# Editing a minibinder against a nucleotidyltransferase

The target was a nucleotidyltransferase, or possibly one domain of it. Its binding site was a largely helical surface on which nonpolar patches lay among acidic and basic side chains.

Target sequence: MTEERLLQRFKDFENALMRLKEALAIEVTNEIIIDGVIQRFEFTFELAWKIMKDYLAYEGIEVNSPRSAIKAAYSAGLIQDGEMWIDMLMDRNRTTHIYNSKMALEIYENIKRRYVSCFEELSEKIRVNIENIKE

Starting design, a 65-residue minibinder: QSYLDRLLAFMRSVREDFEKFVLKDDDDDDDDDDDDDLELLEGAIIHHAEFNETFEMLERERRAQ

Modelled complex:
């Protein structure tokens, strides 16, 4: 894992998180707003677990799945609330099989109230750690 | 029509994000792909295809007005 790749993934992750937060600021006047938020959540989550993977690889720890990445990230102190991240993974898996508006709204509300904070905390932790690497 | 125009603009921005997401994932490293990740990525692609169908339907409605 090269430092250059870690920096690029981090930049992509920050951009995805910013775009997710922009979508969350839109008044929900149509179910398509919810659907767009959920898609941006899918993108942001993918980049989040990949940045965990890349950072852990830099530390000499190999992970090959979202769940193992979350567990190892918690053990390494990269994230504080491992249970919240596992809840997030469960909702991420549900986004491929949303059957009705109630389910979509539940996931949307969890993203808004619970998961954005998790992404923000990860982003700050990675930023600090990357700054220490660069000297 | 201002509402429909804004909704379509939002949908275009999500489509742009998806295109960046797919392109960057392909360009980064083949060694980073693992089996559990492929299942999540496949789901996101299916979800986006449904989103695109809705976008095209709304664009046709806009043009008909």
């Amino acid at each position: 894992m090269t430092e250059e790749r870690l920096l690029q993934r981090f930049k992509d992750f920050e951009n995805a998180l910013m775009r997710l937060k922009e979508a969350l600021a839109i008044e929900v006047t149509n179910e398509i707003i919810i659907d767009g938020v959920i898609q941006r959540f899918e993108f942001t989550f993918e980049l989040a677990w990949k940045i965990m993977k890349d950072y852990l690889a830099y530390e000499g720890i190999e992970v090959n799945s979202p769940r193992s990445a979350i567990k190892a990230a918690y053990s390494a102190g990269l994230i504080q609330d491992g249970e919240m991240w596992i809840d997030m993974l469960m909702d991420r898996n549900r986004t491929t099989h949303i059957y009705n508006s109630k389910m979509a709204l539940e996931i949307y509300e969890n993203i808004k109230r619970r998961y954005v904070s998790c992404f923000e905390e990860l982003s700050e932790k990675i930023r600090v750690n990357i700054e220490n690497i660069k000297e | 029509q201002s509402y429909l125009d804004r909704l379509l603009a939002f949908m275009r921005s999500v489509r742009e994000d998806f295109e960046k997401f797919v392109l960057k994932d392909d360009d980064d490293d083949d060694d980073d792909d693992d089996d559990d990740d492929l299942e999540l990525l496949e789901g996101a692609i299916i979800h986006h295809a449904e989103f695109n169908e809705t976008f095209e339907m709304l664009e046709r409605e806009r043009r008909a007005q």

The structures and the effect of every edit were computed by a predictive model, not measured. Each step edited the working design, meaning the best binder so far.

Step 1. Phe10Leu and Ala44Asp made the design far less likely to bind, by the model. Phe10, in the binder's first helix, had rested against target Ala23, Ile26, Ile33 and Gly36, while Ala44, in its third helix, had grazed target Glu42 and Arg92. The variant could not be placed reliably. Leucine may have underfilled the nonpolar patch, or aspartate may have been repelled by target Glu42.

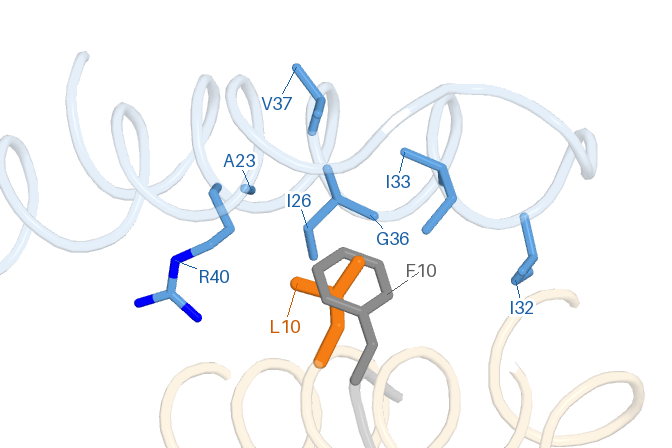
Phe10Leu is shown with the old side chain in gray, the new one in orange, and target residues including Ala23, Ile26 and Ile33 in blue. Here and below, any dashes link polar atoms that lie close in one sampled model; a bond that most other predictions lack is treated as absent in the text.

Step 2. Leu7Thr, His47Tyr and Phe51Asn scored far below the working design. Binder Leu7 and Phe51 had both covered target Ile32, and binder His47 had hydrogen-bonded to target Glu42. No dependable complex emerged. Smaller, polar side chains plausibly covered the isoleucine poorly, although the histidine's replacement could also have contributed.

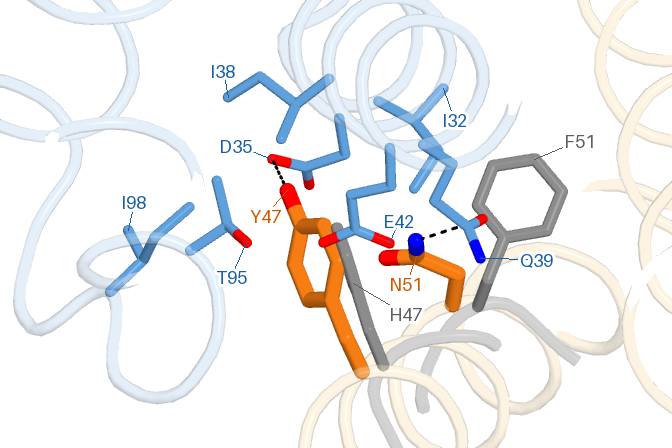
His47Tyr and Phe51Asn are shown with target Ile32, Asp35, Gln39 and Glu42.

Step 3. Leu7Asn with Leu40Ser lowered the predicted likelihood of binding. Binder Asn7 hydrogen-bonded to target Asn30 but lost leucine's contact with target Ile33, and binder Tyr3 released target Thr29. Binder Ser40 kept a backbone hydrogen bond to target Arg92 without leucine's packing. The new polar contact apparently did not repay these losses.

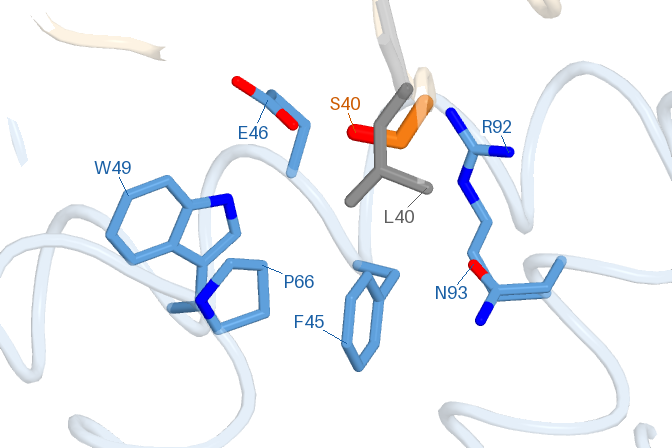
Leu40Ser is shown near target Phe45, Arg92 and Asn93.

Step 4. With Phe10Thr and Asp34Gly, the variant scored far below the working design. Binder Asp34, in a loop, had leaned on target Ser65, but the new contacts were too uncertain to read. Threonine is short and polar, so it probably could not fill the patch that the phenyl ring had occupied.

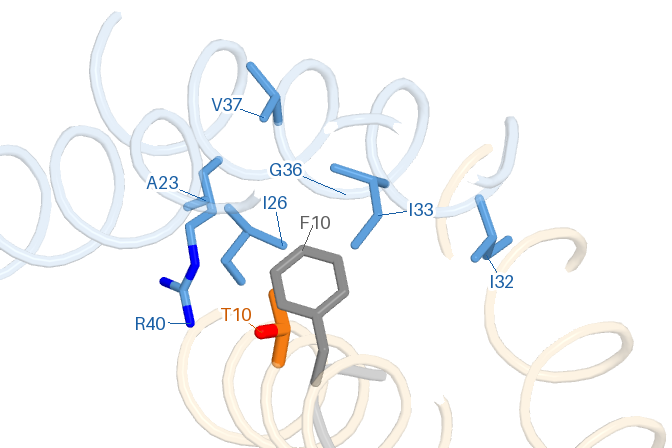
Phe10Thr is shown among target Ala23, Ile26, Ile33 and Gly36.

Step 5. Asp30Pro scored about level with the working design and was not kept. Neither side chain at this position in the binder's second helix made a lasting contact with the target. Proline often disrupts helices, but no penalty was apparent here.

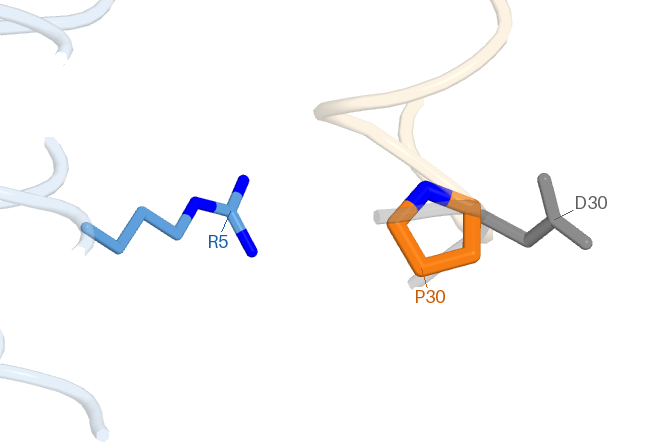
Asp30Pro is shown with target Arg5.

Step 6. Asp32Glu, Leu41Val and Phe51Arg made binding far less likely, by the model. Binder Asp32 had only brushed target Lys53, whereas binder Leu41 had lain against target Glu46, and binder Phe51 against target Ile32, Asp35 and Gln39. Lost packing along the third helix was a reasonable explanation, but there was no trustworthy complex to confirm it.

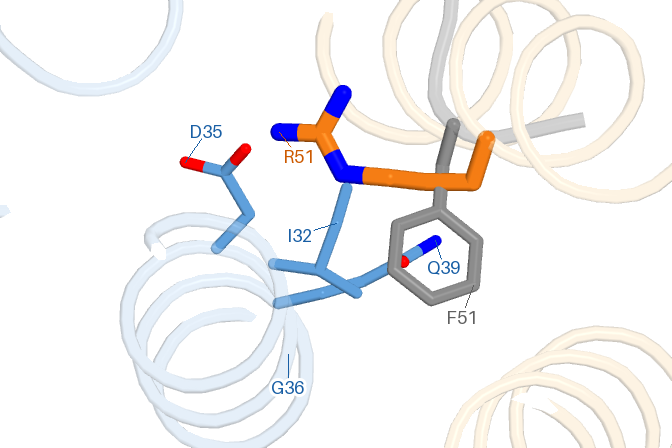
Phe51Arg is shown beside target Ile32, Asp35 and Gln39.

Step 7. Leu7Phe and Lys24Glu scored far below the working design. Binder Phe7 touched target Asn30 and Ile33 but, unlike leucine, missed Ile32, and binder Tyr3 loosened its hold on target Thr29. Reversing the charge at binder position 24 removed a salt bridge to target Asp12. Either the ring's shape or an acid in place of that base could have caused the drop.

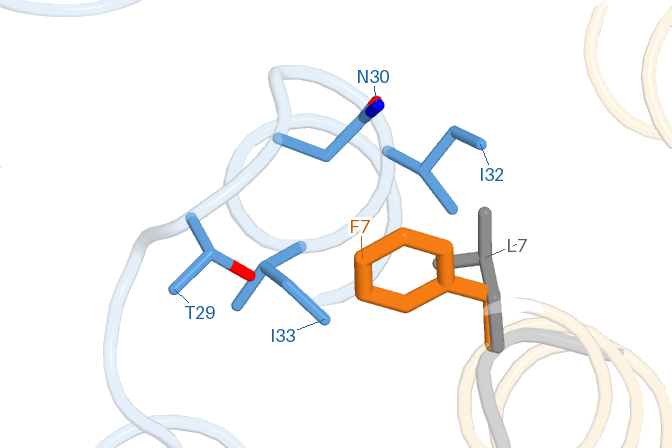
Leu7Phe is shown with target Thr29, Asn30, Ile32 and Ile33.

Step 8. Asp34Gly alone left the predicted likelihood of binding about the same and was not carried forward. The binder's loop gave up its contact with target Ser65 and merely skimmed target Asn64. This tolerance pointed to Phe10Thr as the main cause of the loss in step 4.

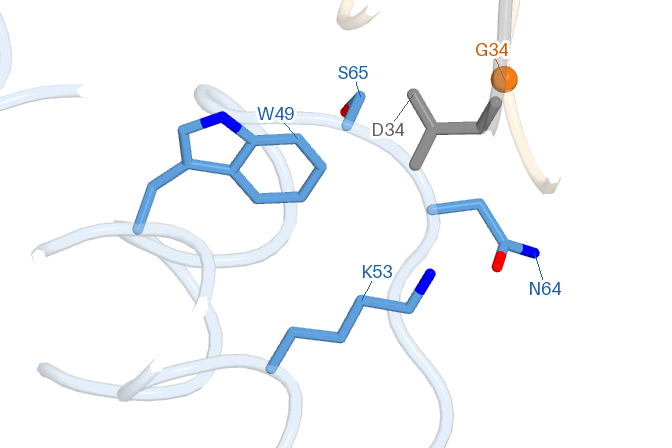
Asp34Gly is shown near target Asn64 and Ser65.

Step 9. Tyr3Thr, Leu40Phe and Ala44Lys scored below the working design. Binder Thr3 lost the hydrogen bonding and packing that tyrosine had made with target Thr29. Binder Phe40 reached target Glu42 and Thr96 but lost the backbone hydrogen bond to target Arg92, and binder Lys44 lay against target Glu42 without forming a salt bridge. The added packing seemed insufficient to offset the lost bonds.

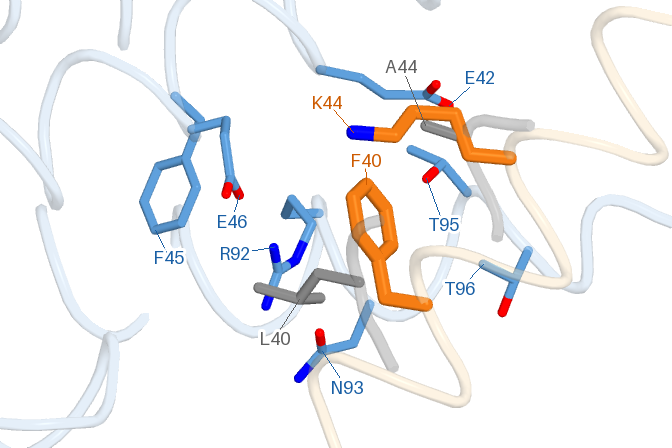
Leu40Phe and Ala44Lys are shown with target Glu42, Arg92 and Thr96.

Step 10. After Asp17Tyr, Leu40Gln and Ala44Arg, the model judged the design far less likely to bind. Binder Asp17 had formed salt bridges with target Arg19 and Arg40, which neutral tyrosine could not replace. Binder Arg44 may also have brought positive charge close to target Arg92. Both explanations remained tentative, since the model found no convincing placement.

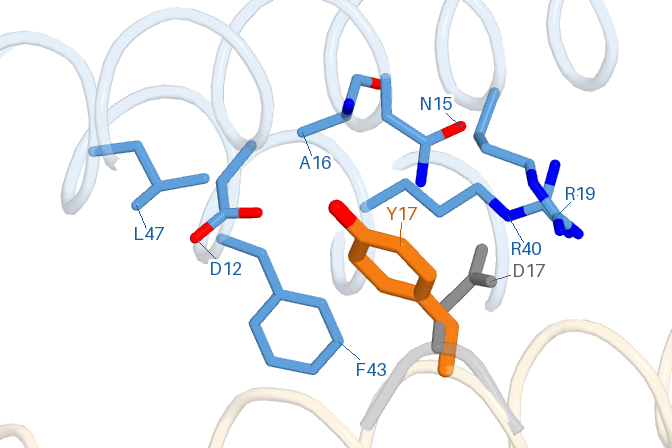
Asp17Tyr is shown beside target Arg19, Arg40 and Phe43.

Step 11. Asp25Tyr, Asp28Glu and Asp36Glu scored above the working design, and all were carried forward. Binder Asp25 had paired with target Lys50 but also sat near the like charge of target Glu46. Tyrosine instead lay against target Arg9, Asp12 and Leu47, hydrogen-bonding to the aspartate. Binder Glu28 lost its predecessor's salt bridge to target Arg9. Binder Glu36, longer than the idle aspartate it replaced, reached target Pro66, Leu89 and the backbone of Arg67. Reduced repulsion or longer reach could have helped, but no single edit could be credited.

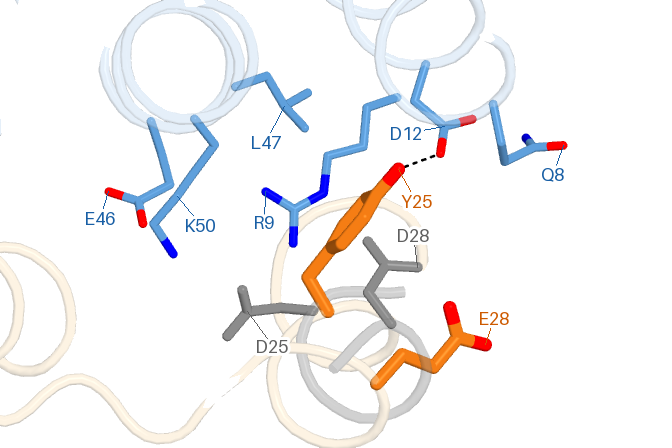
Asp25Tyr and Asp28Glu are shown with target Arg9, Asp12, Glu46, Leu47 and Lys50.

Step 12. Val14Ile and Ala44Ile made binding more likely, by the model, and both joined the working design. Binder Ile14 kept valine's contacts with target Gly36, Gln39 and Phe43 and added Arg40. Binder Ile44 settled against target Glu42 and Phe43, where alanine had hardly reached the surface. Despite some lost packing at binder Phe51, the larger nonpolar side chains appeared together to fill spare room around target Phe43.

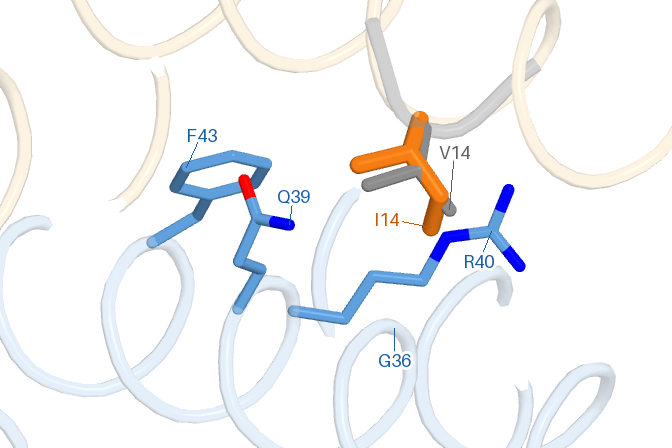
Val14Ile is shown among target Gly36, Gln39, Arg40 and Phe43.

Step 13. Ser13Gly and Tyr25Asp scored about the same as the working design, which was retained. Binder Gly13 lost serine's hydrogen bond to target Arg40, and the restored binder Asp25 only grazed target Arg9. The tyrosine's contacts had looked substantial, yet this result suggested that the gain in step 11 did not depend on them.

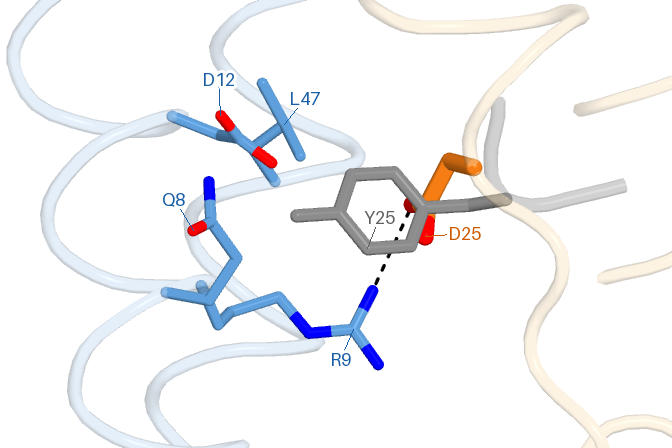
Tyr25Asp is shown near target Arg9, Asp12 and Leu47.

Step 14. Asp34Tyr with Leu40Ala made no clear difference to predicted binding, and neither was kept. Binder Tyr34 lost the loop's contacts with target Asn64 and Ser65. Binder Ala40 touched only target Arg92, whereas leucine had also met target Phe45, Pro66 and Asn93. The contacts did not explain why this cost so little, but a large side chain at binder position 40 seemed dispensable in this background.

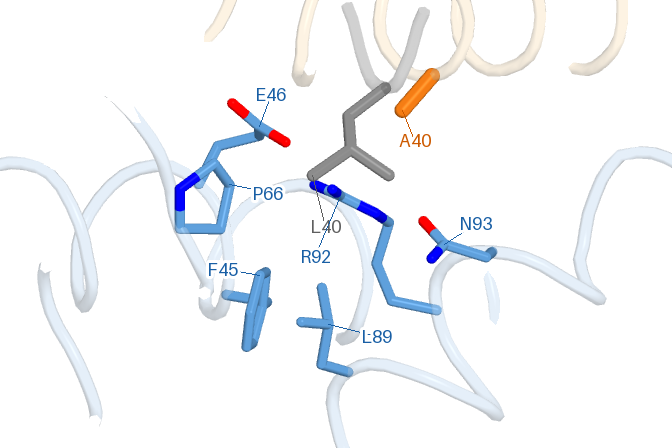
Leu40Ala is shown with target Phe45, Pro66, Arg92 and Asn93.

Step 15. Glu28Asp, Asp34Gly and Phe51Lys scored far below the working design. Binder Lys51 traded the ring's contact with target Gln39 for a salt bridge to target Asp35. Nearby, binder His47 lost packing and binder His48 lost its hydrogen bond to target Gln39. Binder Glu28 had scarcely touched the target and Asp34Gly had been tolerated earlier, so Phe51Lys was the likeliest cause, despite its new salt bridge.

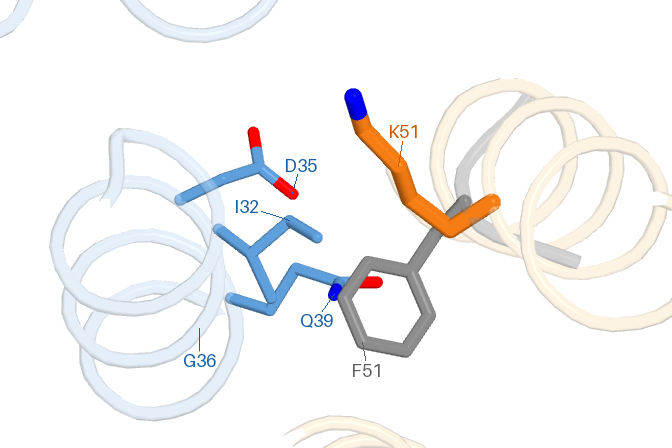
Phe51Lys is shown beside target Ile32, Asp35 and Gln39.

Step 16. Leu7Phe, Phe18Tyr and His47Arg left the design less likely to bind, by the model. Binder Phe7 again missed target Ile32, while binder Tyr18 preserved the contact with target Phe43. Binder Arg47 formed a salt bridge with target Asp35 but gave up histidine's hydrogen bond to target Glu42 and its close packing. The loss therefore probably arose at binder position 7, position 47 or both.

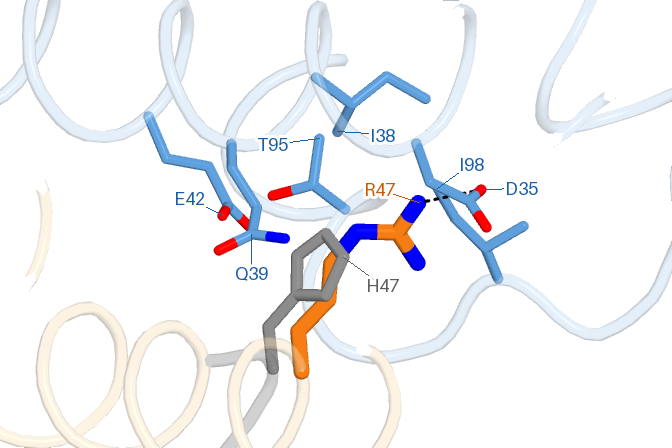
His47Arg is shown with target Asp35, Ile38, Gln39 and Glu42.

Step 17. Phe10Tyr, Asp34Glu and His48Tyr scored on a par with the working design and were not adopted. Binder Tyr10 occupied the same nonpolar patch as phenylalanine and hydrogen-bonded to the backbone of target Ile33 and Val37. Binder Glu34 kept the loop contacts, while binder Tyr48 lost the hydrogen bond to target Gln39. Set beside steps 1 and 4, this suggested that an aromatic ring mattered at binder position 10.

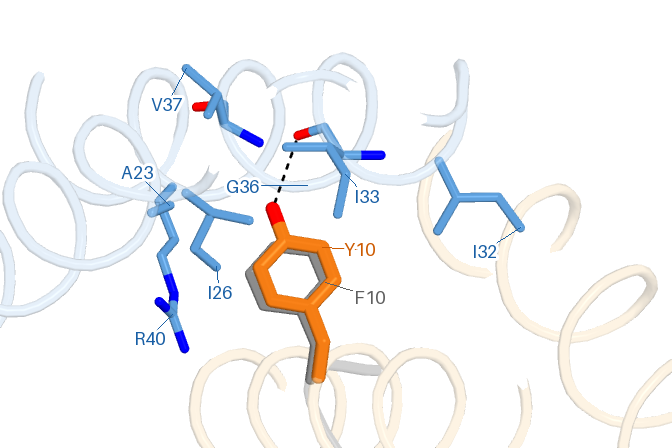
Phe10Tyr is shown among target Ala23, Ile26, Ile33 and Val37.

Step 18. Ser13Gly alone left the design about as likely to bind, by the model, and was not kept. As in step 13, the backbone hydrogen bond to target Arg19 survived while the side-chain bond to target Arg40 disappeared. The serine's hydroxyl appeared to contribute little.

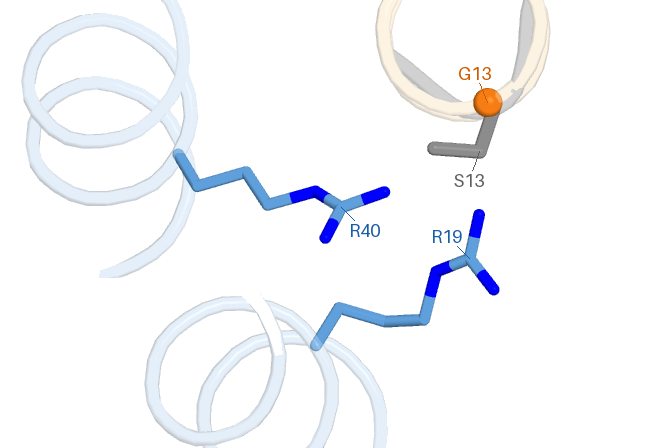
Ser13Gly is shown with target Arg19 and Arg40.

Step 19. Asp37Ala scored above the working design and was adopted. Binder Asp37 had hydrogen-bonded to target Trp49 and formed a salt bridge with target Lys50, but it had also sat close to the negative charge of target Glu46. Alanine nestled against target Trp49 and Pro66, and binder Asp30 picked up a salt bridge to target Lys50. This edit could be credited on its own. It probably relieved repulsion and suited the nonpolar neighbours while leaving the lysine paired.

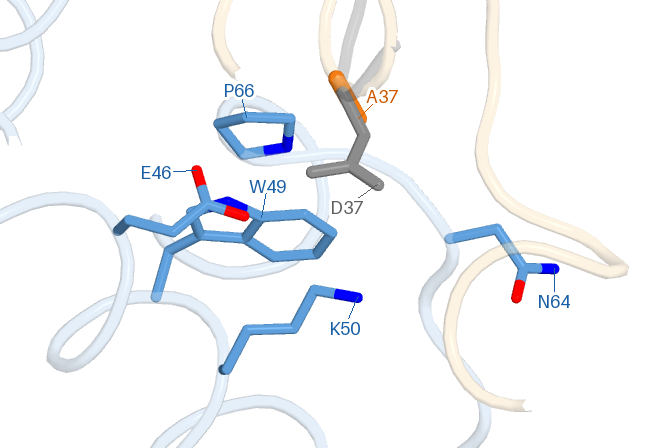
Asp37Ala is shown near target Glu46, Trp49, Lys50 and Pro66.

The best design overall came from step 19 and carried Val14Ile, Asp25Tyr, Asp28Glu, Asp36Glu, Asp37Ala and Ala44Ile. It scored far above the starting design, and its interface was predicted with confidence.

Final sequence: QSYLDRLLAFMRSIREDFEKFVLKYDDEDDDDDDDEALELLEGIIIHHAEFNETFEMLERERRAQ

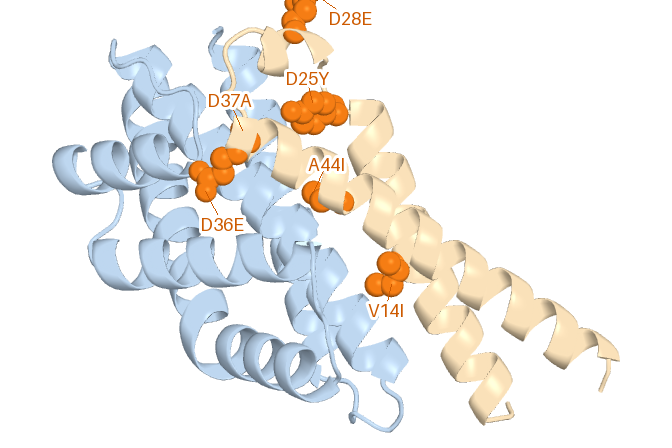
The whole final complex is shown with the target in pale blue, the binder in pale orange, and side chains that differ from the start as orange spheres.

For this target, the predictions favored well-fitted nonpolar side chains along the binder's first and third helices. These were an aromatic ring at binder position 10 against target Ala23, Ile26 and Ile33, leucine at 7 over target Ile32, and phenylalanine at 51 against target Gln39. Isoleucines at binder positions 14 and 44 were favored as a pair, and alanine at 37 suited target Trp49 and Pro66. Most of these preferences were inferred from combined edits, with binder position 37 the clearest case.

Around that core, the predictions favored keeping specific polar partners: binder Asp17 with target Arg19 and Arg40, binder Lys24 with target Asp12, binder His47 with target Asp35 and Glu42, and binder Tyr3 with target Thr29. Binder positions 13, 25 and 34 were more permissive. The predictions argued against shrinking the ring at binder position 10, placing polar or charged residues at 51, using polar or bulkier residues at 7, and leaving an acid at 37 beside target Glu46.